Researcher: The target is a DUF488 domain-containing protein from Lachnospiraceae.

Target sequence: MIIHRIGMPFRKEKNLSERQPERRICMISIGNIFKTNPAEFDEVWVICFAVDELRSLFEDFDNVFHVPELAPKESLFKEYRSMVHSGLWNKQAFTEHYVPRFLNDIQGCDASMKLIRKLVAVSNEKNICLVCFCPDDEEKTCHRSIVAGILLNMGASVECSDAYRVYQLDGS

Starting minibinder: SAAERWEEVSRVAERFYRDSNALFAAAYDEAAARSGGSGSLDDDDWRVYFDGLARLLAPYLRIIRRALRRA

Here is the predicted structure of the unmutated complex.
């Protein structure tokens, strides 16, 4: 079955009270879109502010979804690119300017929060990888790390650096 | 084999990713030149930036798609 969806609704399974004899360990992870093999995961969520052409790279994979609700908004992406091209992008710019804007945008968007809560709810049931363009050596200044931190602070099972716990929504 | 196809896709994607900052910089420089220098980009300048970026990415995406079809 070939399924190519953006923002696909999550299937909710209501059998958590029943133990399986051989339970696999499931976690949310983060990665680079080009280095992540979709066959290794239950789902891959592409959280990029990306052109539609990138979707076609994974058309043969029915478990890959474009999820722009967890990507930076256009205005934040423009600000980021301006800082990079002006030589002003660094860890301090990420921490002091990008992170607060990204957190505010996520928390102020109902669709984004629904997806966050869904990830928390299924984090022990499915291996889901959240991917974007940034190479792995730029992960620390990427919105992947912010989303991972949000999920950790909400109690999700996430395979990522503990340093990302600093990224927290208000009232979580 | 599927494993060999994925390795080829990964190599193409890694080259694309290493080049991507240069592509983004070229798109920015093109947009900035149309605005008369190194000033802040307005909405029309950003449209030029995104159009330029899409144009610059297209050959790499074609290479990646070709590798996927062969794999």
């Amino acid at each position: 079955m070939i399924i190519h969806r953006i923002g696909m609704p999550f299937r909710k399974e209501k059998n958590l009270s029943e133990r399986q004899p051989e339970r696999r360990i499931c976690m949310i992870s983060i990665g680079n879109i080009f280095k992540t093999n979709p066959a290794e995961f239950d789902e891959v969520w592409v959280i990029c502010f990306a052109v539609d052409e990138l979707r076609s790279l994974f058309e043969d994979f029915d478990n890959v979804f474009h999820v722009p609700e967890l990507a930076p908004k256009e205005s934040l992406f423009k600000e980021y690119r301006s800082m990079v091209h002006s030589g002003l992008w660094n860890k301090q710019a990420f921490t002091e300017h990008y992170v607060p804007r990204f957190l505010n945008d996520i928390q102020g968007c109902d669709a984004s929060m629904k997806l966050i809560r869904k990830l928390v709810a299924v984090s022990n049931e499915k291996n889901i990888c959240l991917v974007c363009f940034c190479p792995d050596d730029e992960e620390k200044t990427c919105h992947r790390s912010i989303v991972a931190g949000i999920l950790l602070n909400m109690g999700a099972s996430v395979e990522c650096s503990d340093a990302y716990r600093v990224y927290q929504l208000d009232g979580s | 084999s599927a494993a060999e196809r994925w390795e080829e896709v990964s190599r193409v994607a890694e080259r694309f990713y290493r080049d991507s900052n240069a592509l983004f910089a070229a798109a920015y420089d093109e947009a900035a030149a149309r605005s008369g220098g190194s000033g802040s980009l307005d909405d029309d300048d950003w449209r030029v930036y995104f159009d330029g970026l899409a144009r610059l990415l297209a050959p790499y995406l074609r290479i990646i798609r070709r590798a996927l079809r062969r794999a």

All structures and binding outcomes here come from computation, not experiment.

Is the mutant with Trp6Glu and Tyr49Phe predicted to bind worse than the starting design?

Modeller: No, they're comparable. In the binder's first helix, Trp6 lies against the target's Thr36, Asn37 and Pro38, whereas glutamate finds no lasting partner. In the second helix, Phe49 loses tyrosine's hydrogen bond to target Arg81 but packs against Arg81 and Phe77. The starting design remains the current lead.

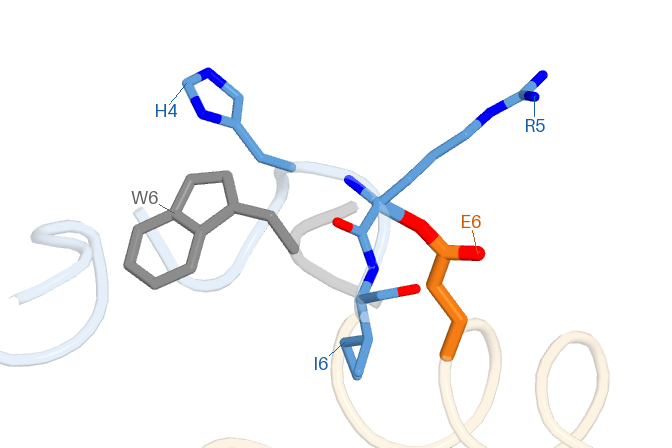
Trp6Glu near target His4, Arg5 and Ile6, with the old binder overlaid on the new pose (old side chain gray, new orange, target residues blue). The close-ups each come from a single predicted structure, whose polar contacts are dashed; the description keeps to bonds found in a majority of the models.

Researcher: How do Phe16Arg and Trp46Phe together rate for predicted binding?

Modeller: Harmful, most likely. In the current lead, first-helix Phe16 rests on target Phe34, and second-helix Trp46 on Lys78 and Arg81. The mutant can't be placed reliably on the target, and either edit could be responsible.

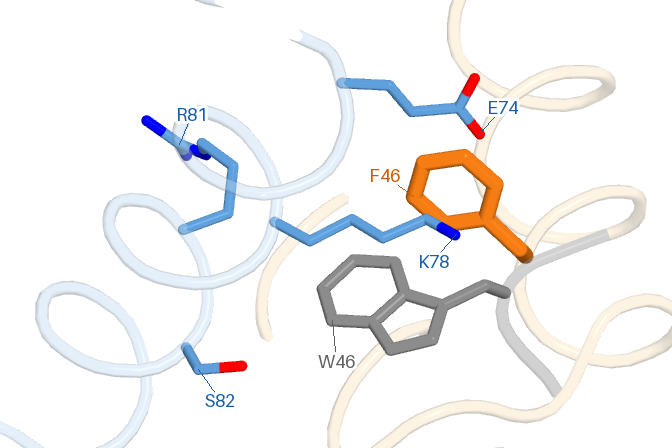
Trp46Phe overlaid on the earlier design's pose, with target Glu74, Lys78, Arg81 and Ser82.

Researcher: Should Phe24Tyr go into affinity maturation?

Modeller: It's optional, as predicted binding seems unaffected. Either ring at this first-helix position packs against target Arg81, and the added hydroxyl makes no hydrogen bond to the target. The current lead stays.

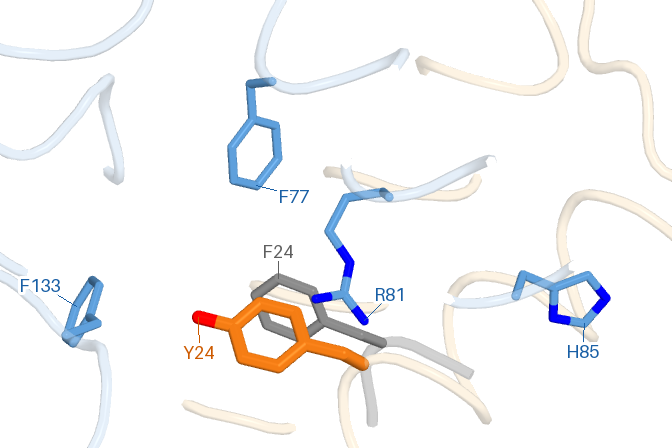
Phe24Tyr with target Phe77, Arg81, His85 and Phe133.

Researcher: Is binding expected to be weaker or stronger with Ala25Ser and Leu68Phe?

Modeller: Neither. Position 25, in the first helix, only grazes target His85 as alanine or serine. Late in the second helix, Phe68 trades leucine's contact with target Leu57 for one with Phe61. Exchanging hydrophobic partners seems to gain nothing, and neither edit is kept.

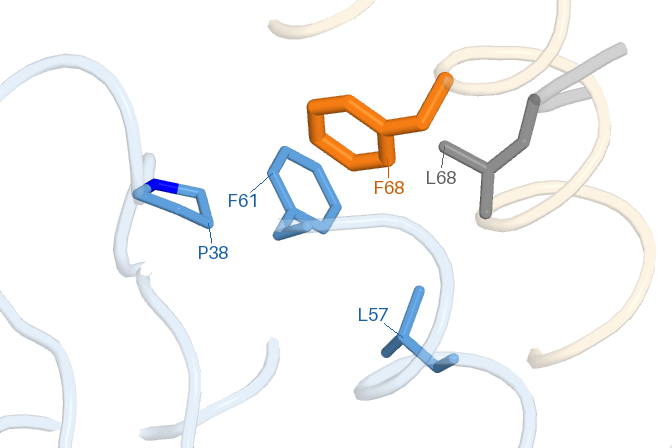
Leu68Phe with target Pro38, Leu57 and Phe61.

Researcher: True or false: the Trp6Gln mutant and the current lead bind about equally in the predictions?

Modeller: True. Glutamine merely brushes target Asn37, giving up tryptophan's packing along that loop, while binder Tyr17 gains a hydrogen bond to Asn32. The large ring appears dispensable in this design, but the current lead is unchanged.

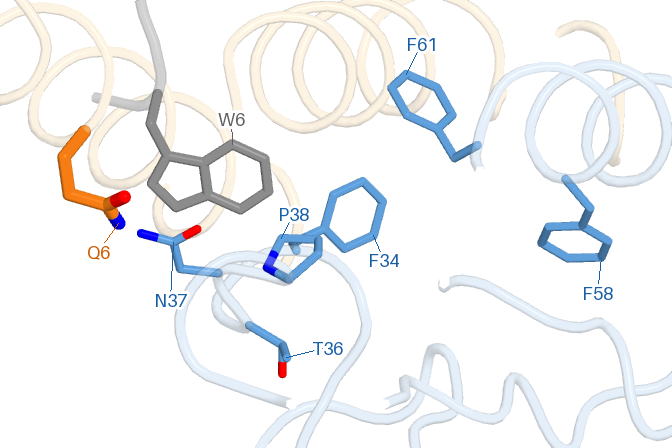
Trp6Gln with target Phe34, Thr36, Asn37, Pro38, Phe58 and Phe61.

Researcher: Is Trp46Ile predicted to bind worse than the current lead?

Modeller: Yes, worse, and no reliable binding pose emerges. Tryptophan's broad face can cover the long side chains of target Lys78 and Arg81, which a small, branched isoleucine probably cannot. That would also fit the earlier mutant containing Trp46Phe.

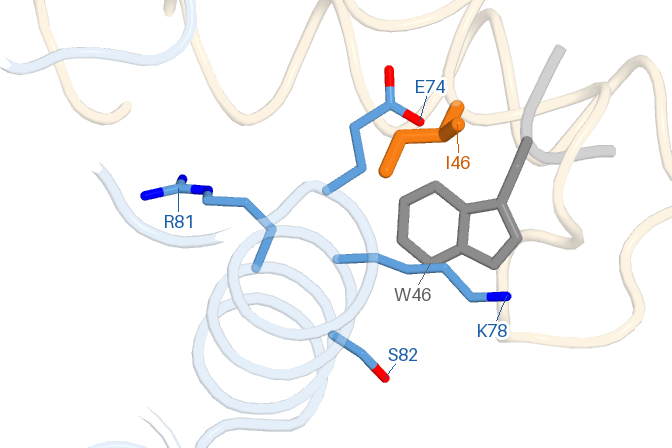
Trp46Ile with target Glu74, Lys78, Arg81 and Ser82.

Researcher: How would you rate Tyr17Phe?

Modeller: Most likely neutral for predicted binding. Tyr17, in the first helix, packs against target Pro135, while phenylalanine only skims Phe34 and Phe133. The hydroxyl seems to contribute little in this design, and Tyr17 stays.

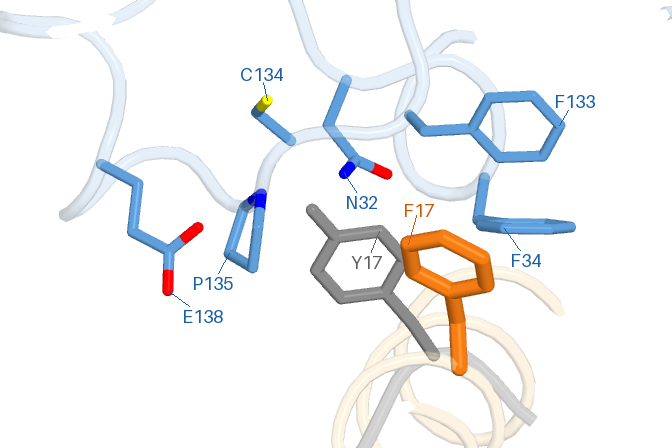
Tyr17Phe with target Asn32, Phe34, Phe133, Cys134, Pro135 and Glu138.

Researcher: Does Phe50Ser belong in affinity maturation?

Modeller: No, it's predicted to undermine binding. From the second helix, Phe50 nestles against the target's Phe49, Phe77 and Lys78. Serine holds none of these contacts, presumably leaving an aromatic patch uncovered.

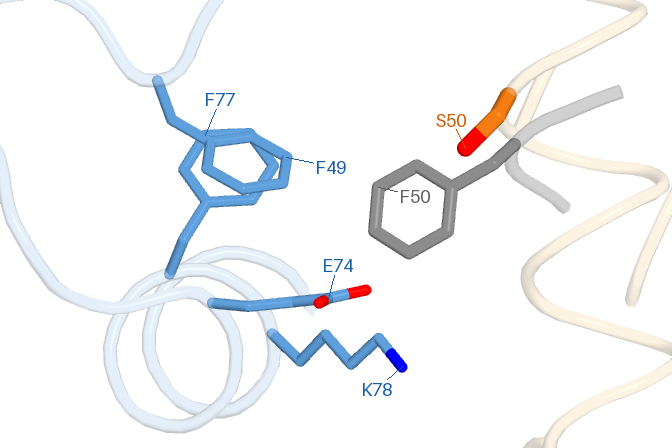
Phe50Ser with target Phe49, Glu74, Phe77 and Lys78.

Researcher: Weaker or stronger with Phe50Asn?

Modeller: Weaker, by prediction. The pose is too uncertain to read new contacts from. Asparagine is larger than serine but still polar, so both results suggest that target Phe49 and Phe77 need a hydrophobic partner.

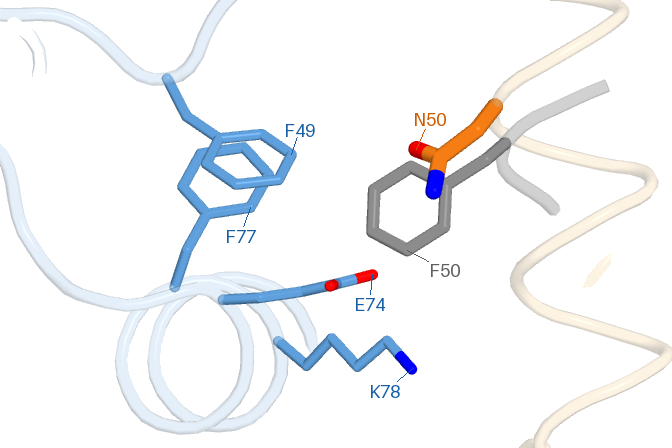
Phe50Asn with target Phe49, Glu74, Phe77 and Lys78.

Researcher: Suppose I claim that Leu68Arg and the current lead bind about equally.

Modeller: False, the mutant is predicted to bind better. Arginine keeps leucine's packing on target Leu57 and adds a hydrogen bond to that residue's backbone. A long chain with a donor at its tip can do both jobs, which may be its edge over leucine and phenylalanine. Binder Tyr17 and Tyr28 also gain hydrogen bonds, to target Asn32 and Ser82 respectively. This becomes the current lead.

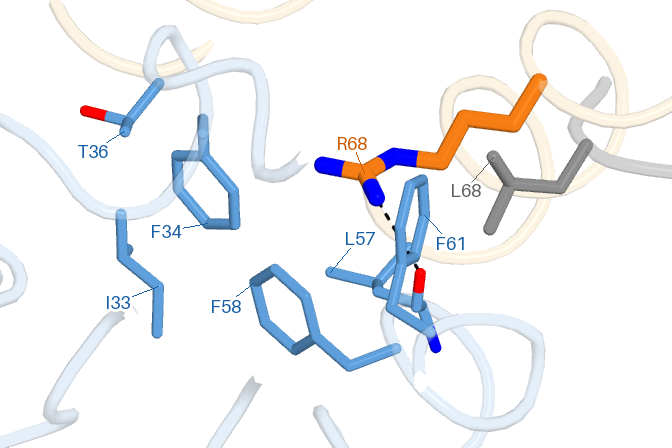
Leu68Arg with target Ile33, Phe34, Thr36, Leu57, Phe58 and Phe61.

Researcher: Is the mutant with Ala13Lys and Tyr28His expected to bind worse than that?

Modeller: Yes, worse. Both edits lie in the first helix. Ala13 sits against target Lys35, while Lys13 reaches Phe34 and Leu57 and forms a salt bridge with Asp60. His28 keeps tyrosine's contact with target His85 but hydrogen-bonds to Ser86 instead of Ser82. The pose moves, and binder Tyr17 loses its bonds to Asn32 and the Phe133 backbone. That may outweigh the salt bridge, though neither edit can be singled out.

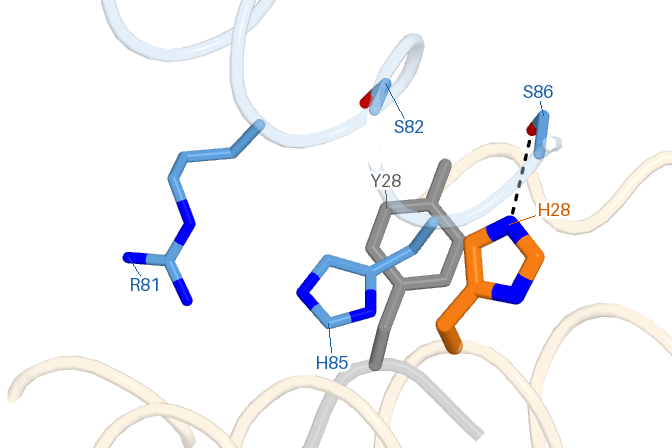
Tyr28His with target Arg81, Ser82, His85 and Ser86.

Researcher: What's your rating of Trp6Phe with Arg69Gln?

Modeller: Probably harmful to predicted binding. Phe6 still lies along target Lys35, Thr36 and Asn37 but misses Pro38. At the end of the second helix, Gln69 hardly reaches Asp60 and loses arginine's salt bridge with Glu59. Earlier tolerance at position 6 makes the lost charge pair a plausible cause, but that edit isn't tested alone.

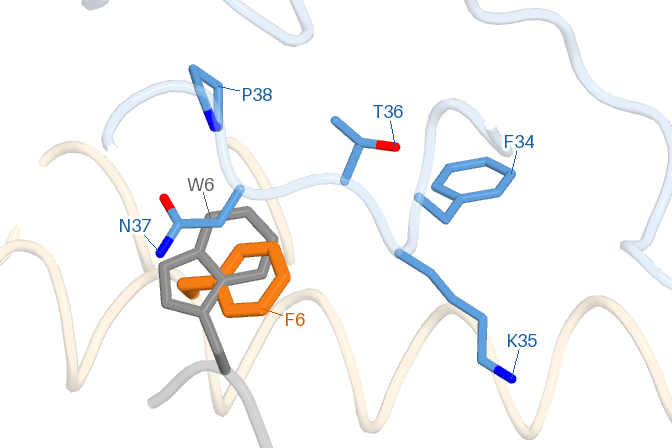
Trp6Phe with target Phe34, Lys35, Thr36, Asn37 and Pro38.

Researcher: Should Phe24Asn go forward for maturation?

Modeller: It's optional, with predicted binding about the same. Asparagine still packs on target Arg81 and adds a hydrogen bond to it, while binder Arg65 loses its bond to Ser56. A ring seems unnecessary here, but the current lead keeps Phe24.

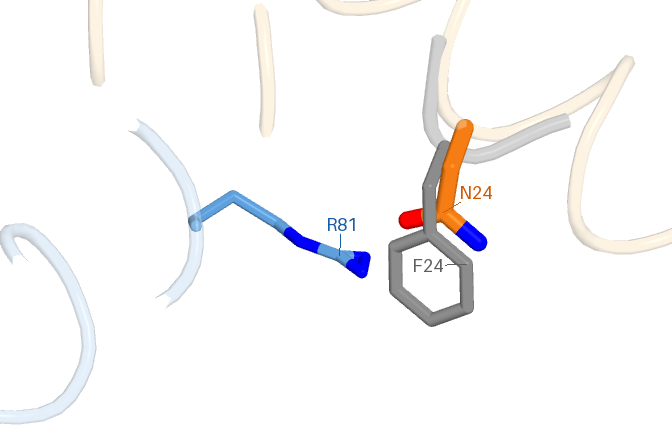
Phe24Asn with target Arg81.

Researcher: Weaker or stronger with Arg5Ala and Asn21Asp?

Modeller: Stronger, according to the prediction. Neither first-helix position touches the target consistently, before or after, and some packing by binder Tyr17 and Ile64 is lost, so contacts don't explain it. Both edits make the binder more negative, which might suit the target's nearby lysines and arginine, but that is speculation. The pair joins Leu68Arg in the current lead.

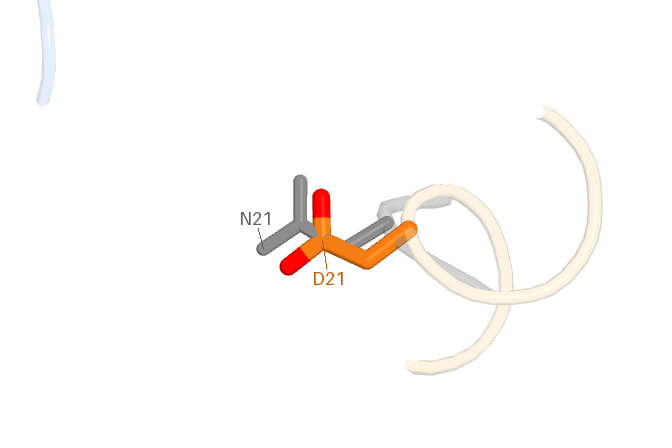
Asn21Asp, with no target residue near enough to draw.

Researcher: True or false: the mutant with Ser20Thr and Phe24Tyr binds about as well as the current lead?

Modeller: False, it's predicted to bind worse. In the first helix, Ser20 has no stable partner, and Thr20 just grazes target Arg81. Tyr24 keeps Arg81 but leaves Phe133 for Ser82 and His85. Binder Asp21 gains a salt bridge with Arg81, while Glu14 loses one with Lys35 and Ala13 slips off that lysine. The loosened grip on this loop may be the cost.

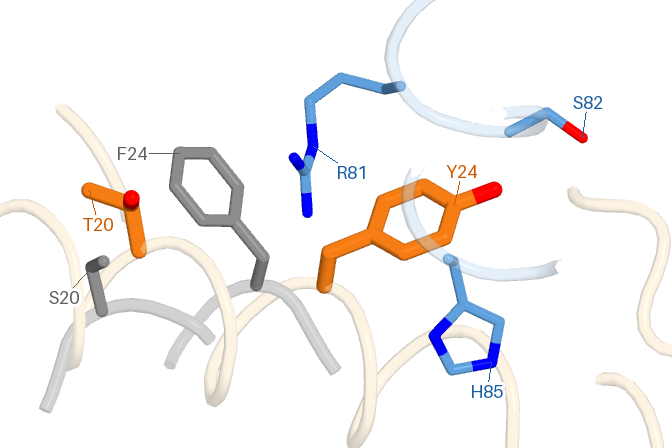
Phe24Tyr and Ser20Thr with target Arg81, Ser82 and His85, the old binder overlaid on the new pose.

Researcher: Is Phe24Tyr alone predicted to be worse than the current lead?

Modeller: Yes, so the decline doesn't require Ser20Thr. Tyrosine again leaves target Phe133 for His85, and the pose shifts. Asp21 pairs with Arg81, but the binder's Ala13 and Glu14 lose Lys35, and Tyr28 loses its bond to Ser82. The same edit is neutral in the starting design, so its effect apparently depends on the rest of the binder.

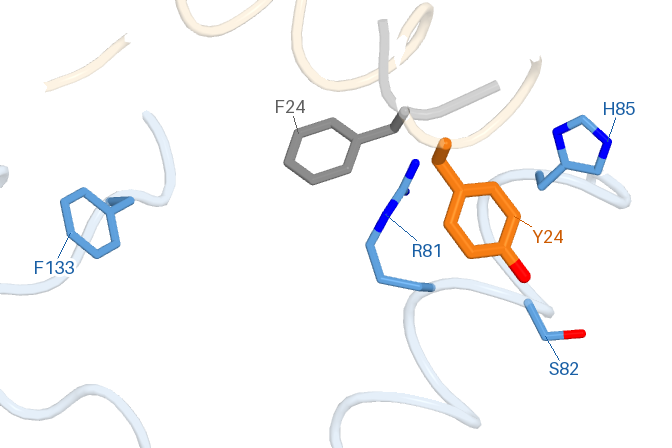
Phe24Tyr with target Arg81, Ser82, His85 and Phe133.

Researcher: How do you rate Val9Ile together with Ala13Lys?

Modeller: Very harmful, the prediction suggests. First-helix Val9 lightly touches target Phe34, and isoleucine makes no lasting contact. Lys13 keeps alanine's contact with Phe34 but not with Lys35. Binder Trp6 and Glu14 also lose Lys35, and Asp21 ends up near the like-charged Glu138.

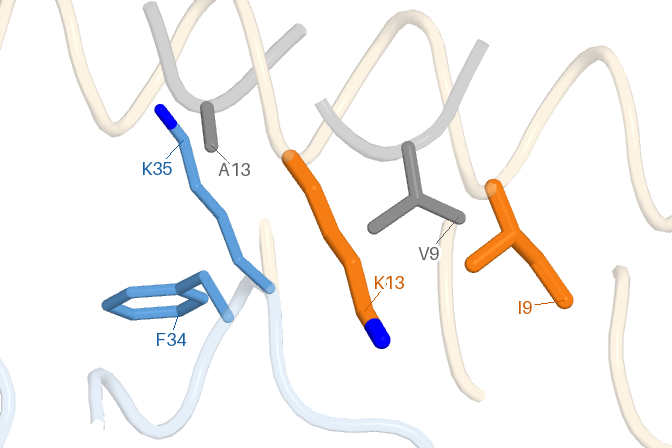
Ala13Lys and Val9Ile with target Phe34 and Lys35.

Researcher: Should Ala13Lys by itself go into affinity maturation?

Modeller: No, it's predicted to weaken binding sharply even without Val9Ile. Lys13 still touches target Phe34, but the pose shifts, and Lys35 loses its contacts with position 13, Trp6 and Glu14. Alanine probably lets the helix sit close to this loop, whereas lysine adds bulk and a positive charge beside the target's own lysine. That fits every mutant carrying this edit.

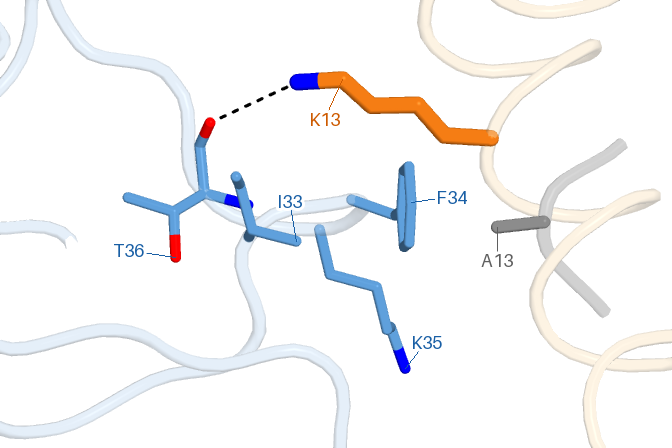
Ala13Lys with target Ile33, Phe34, Lys35 and Thr36.

Researcher: Which design comes out best overall?

Modeller: The one carrying Arg5Ala, Asn21Asp and Leu68Arg. It has a confidently modelled interface and is predicted to bind far better than the starting design.

Its sequence is: SAAEAWEEVSRVAERFYRDSDALFAAAYDEAAARSGGSGSLDDDDWRVYFDGLARLLAPYLRIIRRARRRA

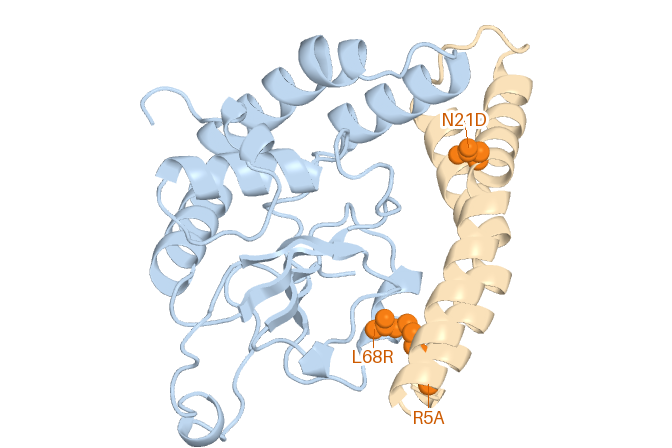
The final complex, with the target pale blue, the binder pale orange and side chains that differ from the start as orange spheres.

Researcher: What does this target want from a binder?

Modeller: The predictions favor large aromatics in the second helix: Trp46 across target Lys78 and Arg81, and Phe50 against Phe49 and Phe77. They also favor arginine at 68, which in the final design hydrogen-bonds to the backbones of target Phe34, Thr36 and Leu57.

Target Phe34 is surrounded by the binder's Ala13, Phe16, Tyr17, Leu61 and Ile64, suggesting a need for hydrophobic cover. A small residue at 13 seems to preserve Glu14's salt bridge with Lys35. Tyr28's bond to Ser82 and Arg69's salt bridge with Glu59 look worth keeping, though neither position is edited alone. Ala5 and Asp21 are favored as a pair, for unclear reasons, while positions 6 and 17 tolerate some change in the starting design.

Above all, the predictions argue against lysine at 13. They also disfavor small polar residues at 50, isoleucine at 46 and, in the final design, tyrosine at 24. A new salt bridge is no guarantee of better predicted binding when established contacts are lost along with it.